Interviewer: The target is a DUF2384 domain-containing protein from Planctomycetia, with this sequence: MATKTMTKARSVKPKRSAHPALRPAPAGVPVRELRDNLGLNRKLFSRLTGYSERAVADWEAGKELSDSTRQRLTEIQRLQIALARVMRADFVGNWLQTPNPAFEGFKPIEIVERGEIDRLWRMIHRLEAGLPG

The starting design is a 72-residue minibinder: MFTEEEIEELKKLFDELYERIYGKQRDFYKPETLEKVRERVVEIIENLPDRNYSEEKLEKLIKLFFGGEDEQ

The predicted pose of the binder on its target:
């Protein structure tokens, strides 16, 4: 498990903290804040991200993220921000958990779990930019 | 080009179909999101060769937007 050592050595300038002027702040968003913004409890956040509840709990308690984990959670953060642009931010978690007629009755979180997150991105893009005419 | 009256009828049908599909879930989306989609659906229908549409076509368009379905 050299990952931890490498992660610490790559703790890195540039400050991966969430500077407001930066694009995504890959290392600057606490895992708990991301989960709270999604409106998910730890169990559902574990389902969404594919990480165990134990891993999530450890990160929320201050354990350092590996580079691959940080990249994955940054992608989830991008999804959360994008969802909040098209729907009410405080309903994102409810939306993820609610069977959706446009998703054949599946919950959107189930679509992500089965590897079809691109479908959520297609929805977001269409809701923001519209379909070609 | 649809008349203003035809546009209003199409928007009303869109709203009725959206409500039928989503019901209580309709409040998840921002009002401006719904307005944008409604306007885009009108634009799409106006660009059809003979401006022919059906409830089935409109429902498919709604699900294309809100469900991220592949085209067709």

How does it sit?

Designer: The binder loop carrying Phe28, Tyr29 and Lys30 lies along target residues 84 to 98. Its first helix meets target Pro101, while its third helix and tail lie near target Arg119, Arg122 and Arg126. All structures and effects here are computed by comparing predicted interfaces, not measured.

Interviewer: Binder Phe28 rests against target Phe91, Asn94, Trp95 and Thr98. Would swapping phenylalanine 28 to tryptophan hurt binding?

Designer: No, predicted binding improves, making this the current lead. Trp28 keeps the same neighbours and the backbone hydrogen bond with target Arg88. Its larger ring probably covers this partly aromatic patch better.

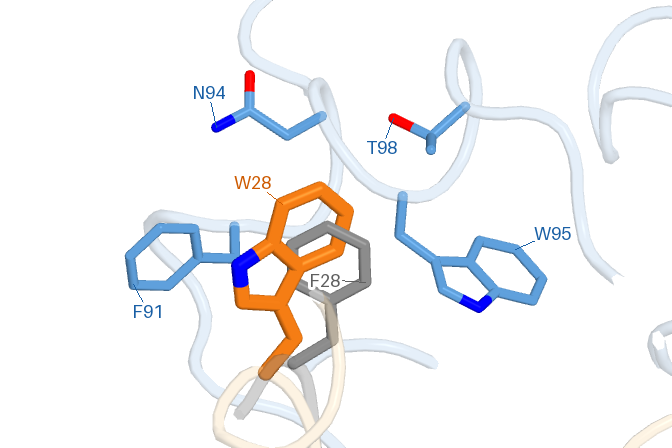
Phenylalanine 28 to tryptophan beside target Phe91, Asn94, Trp95 and Thr98, with the old side chain gray, the new orange and the target blue. Throughout, dashed lines are the polar contacts of just the one model drawn; the text follows the consensus of the predictions, so the two can differ.

Interviewer: Binder Lys30 lies along target residues 85 to 87 and hydrogen-bonds to the backbones of Ala84 and Val86. What do you expect from lysine 30 to tyrosine?

Designer: Much weaker predicted binding. Tyr30 reaches target Arg88 but loses the Val86 backbone bond, and binder Tyr22 and Gln25 lose contacts too. The ring may displace the loop.

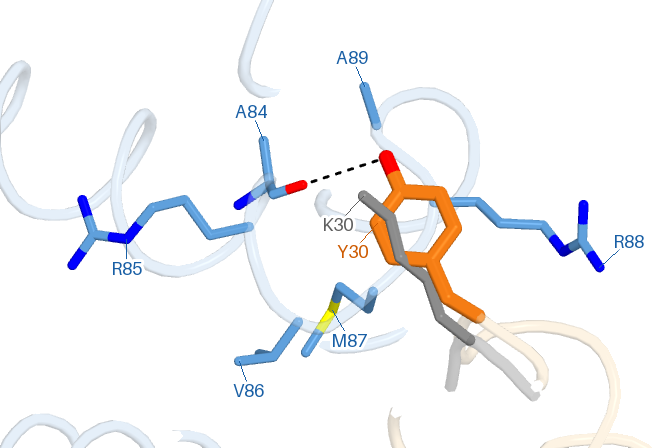
Lysine 30 to tyrosine beside target residues Ala84 to Ala89.

Interviewer: Leu64, in the binder's third helix, touches target Arg126. What's the likely effect of leucine 64 to tyrosine?

Designer: Likely no real change in binding. Tyr64 adds a hydrogen bond to Arg126 and touches target Pro132, without evident benefit. The lead keeps leucine.

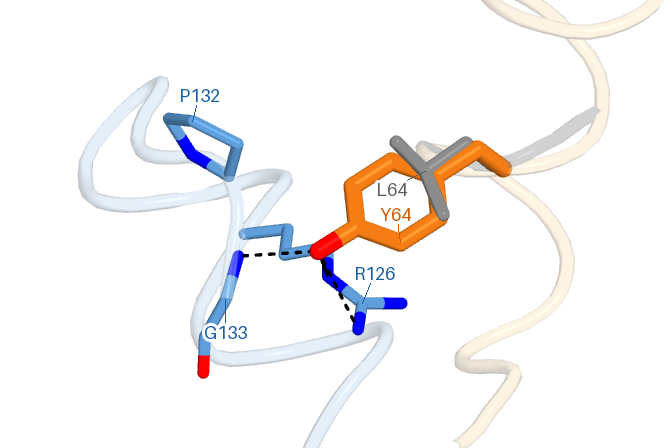
Leucine 64 to tyrosine near target Arg126 and Pro132.

Interviewer: Binder Glu43 has no stable contact, and Gly67's backbone bonds to target Arg119. Should glutamate 43 to tyrosine with glycine 67 to threonine go forward?

Designer: No, the pair is predicted to undermine binding. Tyr43 finds no lasting partner. Thr67 adds hydrogen bonds to target Ala102 and Arg119, but binder Tyr22, Lys63 and Leu64 lose contacts. Either swap could be responsible.

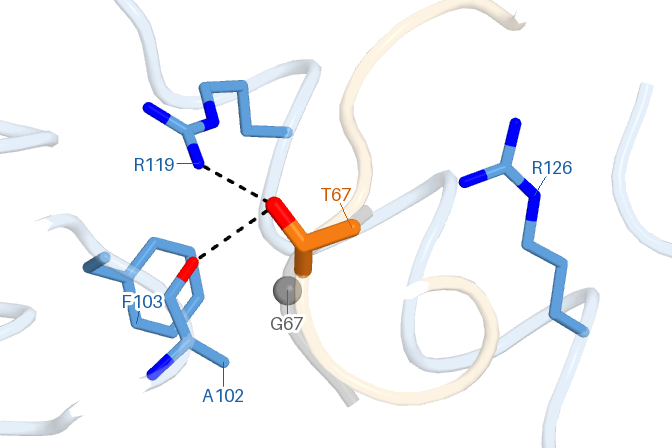
Glycine 67 to threonine near target Ala102 and Arg119.

Interviewer: Binder Tyr29 touches target Met87 and Leu127 and hydrogen-bonds to Trp95, while Leu64 meets Arg126. Is tyrosine 29 to phenylalanine with leucine 64 to tyrosine beneficial, detrimental or neutral?

Designer: Neutral in the prediction, so neither is kept. Tyr64 again reaches target Pro132. Phe29 gives up the hydrogen bond but nestles among target Val86, Met87, Trp95 and Leu127, which may compensate.

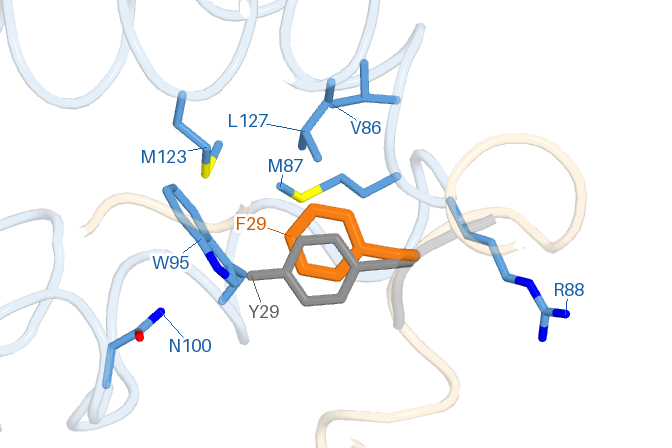
Tyrosine 29 to phenylalanine among target Val86, Met87, Trp95 and Leu127.

Interviewer: Binder Lys30 holds target residues 84 to 87, and Gly68's backbone bonds to Arg122. Would lysine 30 to glycine with glycine 68 to serine hurt?

Designer: Yes, predicted binding suffers badly. Ser68 bonds to target Ala102 and Arg119, but Gly30 only grazes Arg88. I suspect the lost grip at 30, though this step cannot separate the swaps.

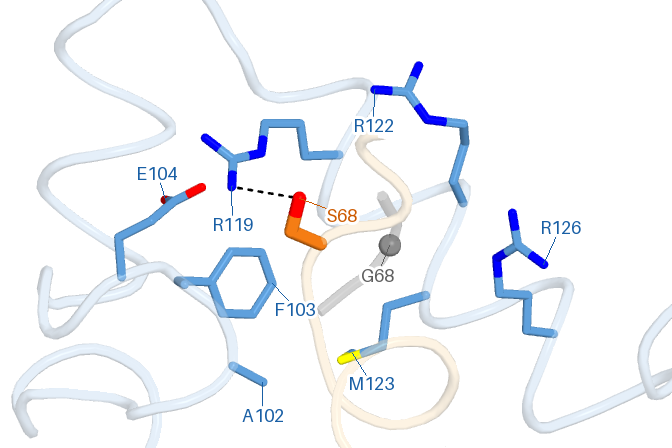
Glycine 68 to serine near target Ala102, Arg119 and Arg122.

Interviewer: Binder Tyr22 hydrogen-bonds to target Asn100, and Arg40, in the second helix, touches Gly130. What about tyrosine 22 to glutamate with arginine 40 to lysine?

Designer: That is expected to diminish binding sharply. Lys40 keeps its contact, whereas Glu22 hardly reaches target Asn100 or Ala102. Losing the ring is the likelier cause, though unproven.

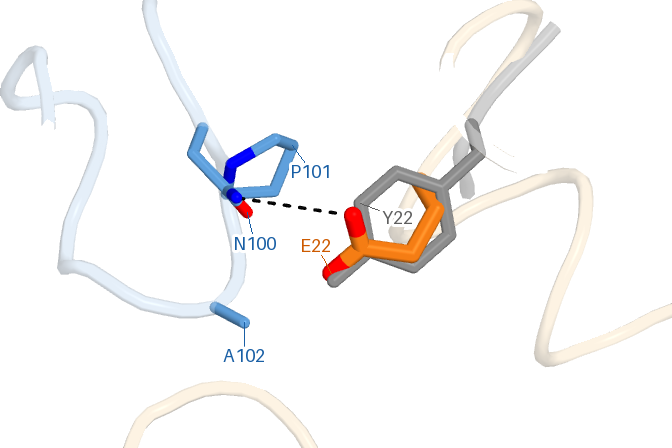
Tyrosine 22 to glutamate beside target Asn100, Pro101 and Ala102.

Interviewer: Binder Trp28 covers the target's Phe91 patch, and Leu64 leans on Arg126. What's likely from tryptophan 28 to serine with leucine 64 to aspartate?

Designer: Likely a large loss in binding. Both backbone bonds survive, but Ser28 touches only Phe91 of that patch, and Asp64 no longer lies against Arg126. Together, these small polar groups presumably bury too little surface.

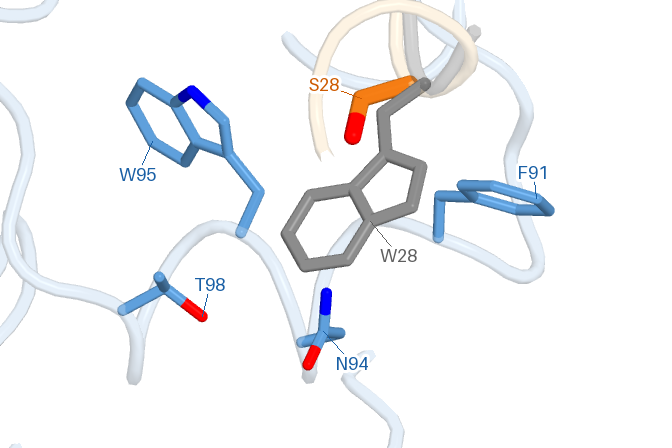
Tryptophan 28 to serine beside target Phe91, Asn94, Trp95 and Thr98.

Interviewer: Binder Leu64 meets target Arg126, and Gly68 bonds to Arg122. Should leucine 64 to tyrosine with glycine 68 to lysine go forward?

Designer: Yes, they are predicted to boost binding, and both join the current lead. Tyr64 touches target Arg126 and Leu131. Lys68 forms a backbone bond with target Ala102 and a salt bridge with Glu104. Binder Glu69 leaves the like-charged Glu104 and trades its Arg119 salt bridge for bridges to Arg122 and Arg126. Since Tyr64 alone was neutral, Lys68's charge pairing probably drives the gain, perhaps with Tyr64's help.

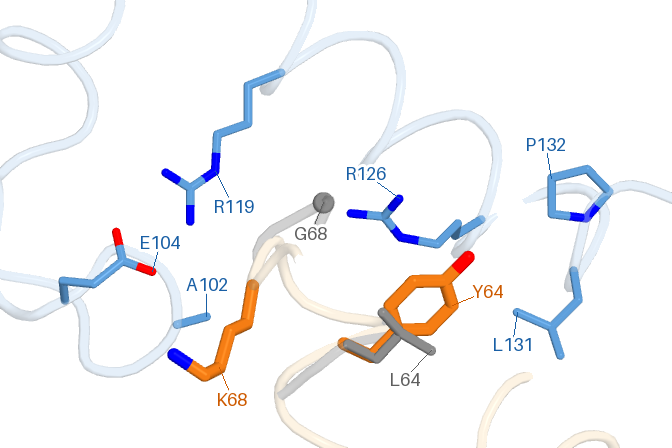
Glycine 68 to lysine and leucine 64 to tyrosine near target Ala102, Glu104, Arg126 and Leu131, with the old binder laid onto the new pose.

Interviewer: Ile21, in the binder's first helix, touches target Pro101, and Tyr29 meets Met87 and Trp95. How would you label isoleucine 21 to leucine with tyrosine 29 to phenylalanine?

Designer: Predicted neutral, so the lead stands. Leu21 still touches Pro101, and Phe29 again trades a hydrogen bond for nonpolar contact.

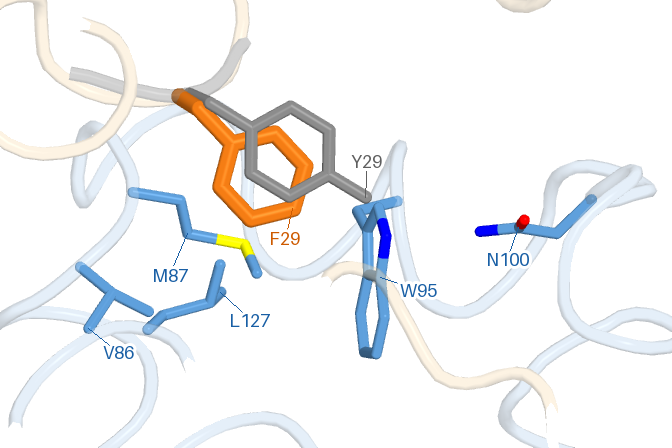
Tyrosine 29 to phenylalanine near target Val86, Met87, Trp95 and Leu127.

Interviewer: Binder Lys30 still lines target residues 84 to 87. Would lysine 30 to isoleucine hurt?

Designer: No, predicted binding holds steady, and lysine stays. Ile30 loses the Ala84 bond but touches target residues 86 to 88. Unlike tyrosine or glycine, it keeps the Val86 backbone bond, which may matter more than charge.

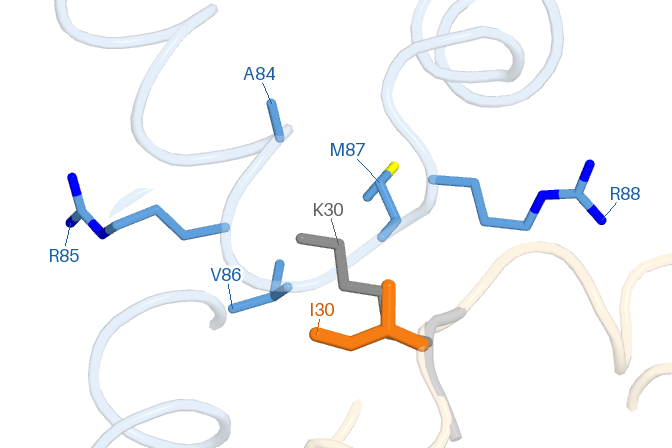
Lysine 30 to isoleucine beside target residues Ala84 to Arg88.

Interviewer: Binder Ile21 rests on target Pro101. What do you expect from isoleucine 21 to leucine alone?

Designer: Greatly diminished binding, in the prediction. Leu21 slips off Pro101, and binder Tyr22 and Gln25 lose their hydrogen bonds. The contacts don't explain why leucine was tolerated alongside Phe29.

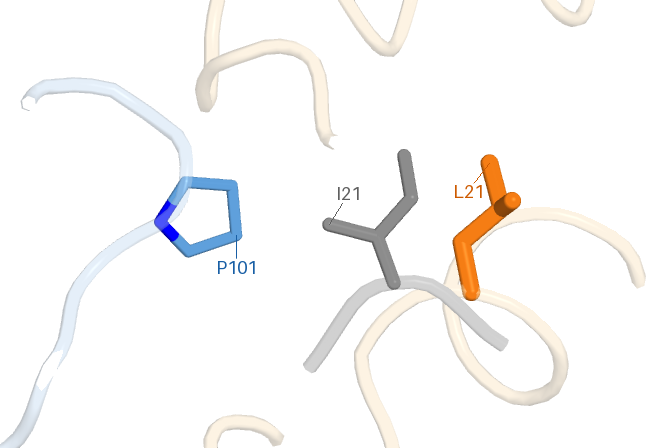
Isoleucine 21 to leucine beside target Pro101.

Interviewer: Binder Lys63 only brushes target Pro101 and Ala102, near Ile21's contact. What's likely from isoleucine 21 to leucine with lysine 63 to leucine?

Designer: Likely no real change in binding, so neither stays. Both leucines touch Pro101, and Leu63 also meets Ala102. That added packing may offset a cost at 21.

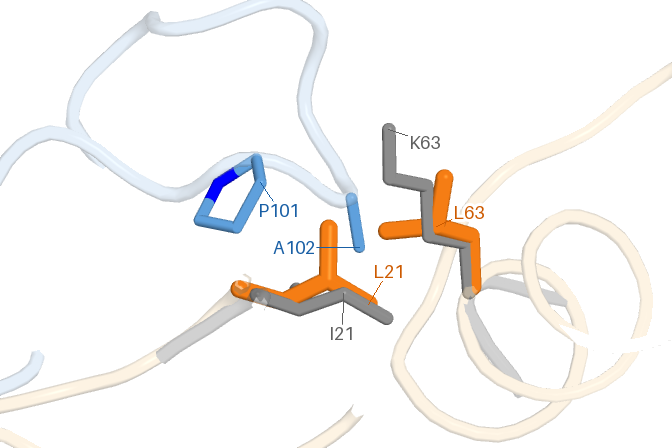
Lysine 63 to leucine and isoleucine 21 to leucine beside target Pro101 and Ala102.

Interviewer: Binder Tyr29 hydrogen-bonds to target Trp95. Should tyrosine 29 to phenylalanine go forward by itself?

Designer: It's optional, as predicted binding is essentially unaffected, and the lead keeps tyrosine. Phe29 touches target Val86, Met87, Trp95 and Leu127, suggesting the hydroxyl is dispensable.

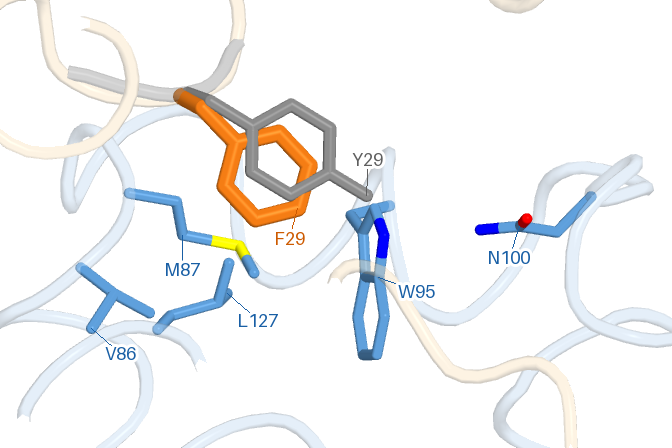
Tyrosine 29 to phenylalanine amid target Val86, Met87, Trp95 and Leu127.

Interviewer: Asp27, in the binder's loop, has a backbone hydrogen bond to target Arg88. Which label fits aspartate 27 to glutamine?

Designer: Strongly detrimental, as modelled. Gln27 merely skims target Arg88 and Phe91, and binder Ile21, Tyr22 and Gln25 lose contacts. Aspartate may shape the loop, or its charge may suit the arginine.

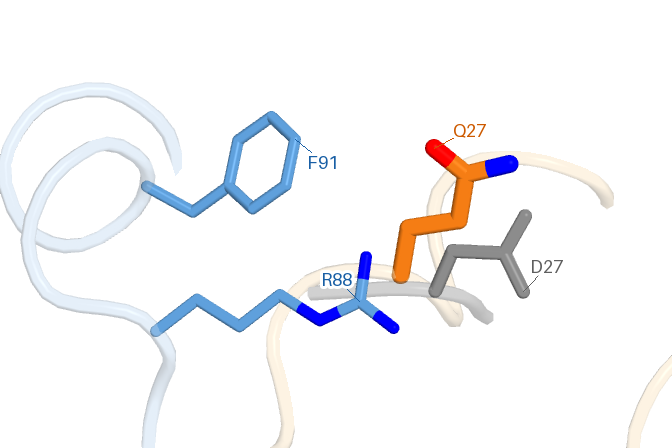
Aspartate 27 to glutamine near target Arg88 and Phe91.

Interviewer: Binder Leu17 has no stable target contact, while Tyr22 meets Asn100 and Pro101. Would leucine 17 to glycine with tyrosine 22 to leucine hurt?

Designer: Yes, predicted binding suffers greatly. Neither new residue holds the target, and binder Ile21 leaves Pro101. Glycine may loosen the first helix, or leucine may lack tyrosine's reach.

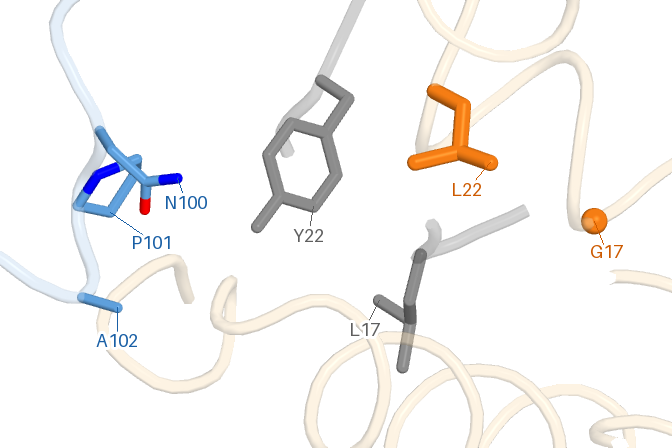
Tyrosine 22 to leucine and leucine 17 to glycine, with target Asn100, Pro101 and Ala102.

Interviewer: Binder Tyr29 meets target Met87 and Trp95, and Phe65 touches Arg126 and Leu131. What do you expect from tyrosine 29 to glutamate with phenylalanine 65 to methionine?

Designer: A steep drop in predicted binding. No reliable pose emerges, so the contacts offer no explanation. Losing two rings and putting charge into a nonpolar site could both contribute.

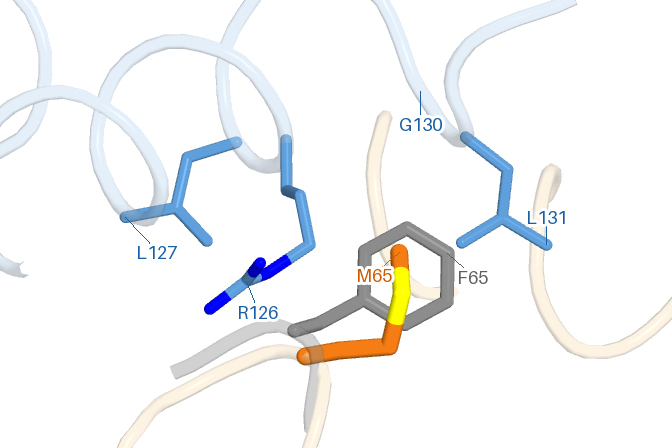
Phenylalanine 65 to methionine near target Arg126 and Leu131, with the variant laid onto the earlier design's pose.

Interviewer: Which design comes out best?

Designer: The one carrying Trp28, Tyr64 and Lys68, with a confident modelled interface and far better predicted binding than the start: MFTEEEIEELKKLFDELYERIYGKQRDWYKPETLEKVRERVVEIIENLPDRNYSEEKLEKLIKYFFGKEDEQ

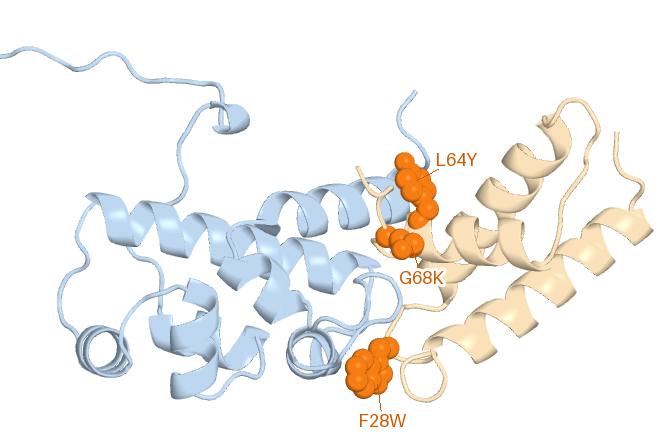
The final complex, with the target pale blue, the binder pale orange and side chains that differ from the start as orange spheres.

Interviewer: So what does this target want?

Designer: The predictions favor a large aromatic at binder position 28, over target Phe91 and Trp95, and either tyrosine or phenylalanine at 29. They favor Asp27, and lysine or isoleucine at 30, preserving the backbone bond with target Val86. Ile21 and Tyr22 are the safer choices by target Pro101. Near target Arg126 and Leu131, they favor bulky side chains at 64 and 65, and in the tail, Lys68 facing target Glu104 with Glu69 facing the arginines.

They argue against tyrosine at 30, glutamine at 27 and leucine at 21 alone. Small or acidic replacements for the interface rings also look risky, though those only appear in paired swaps.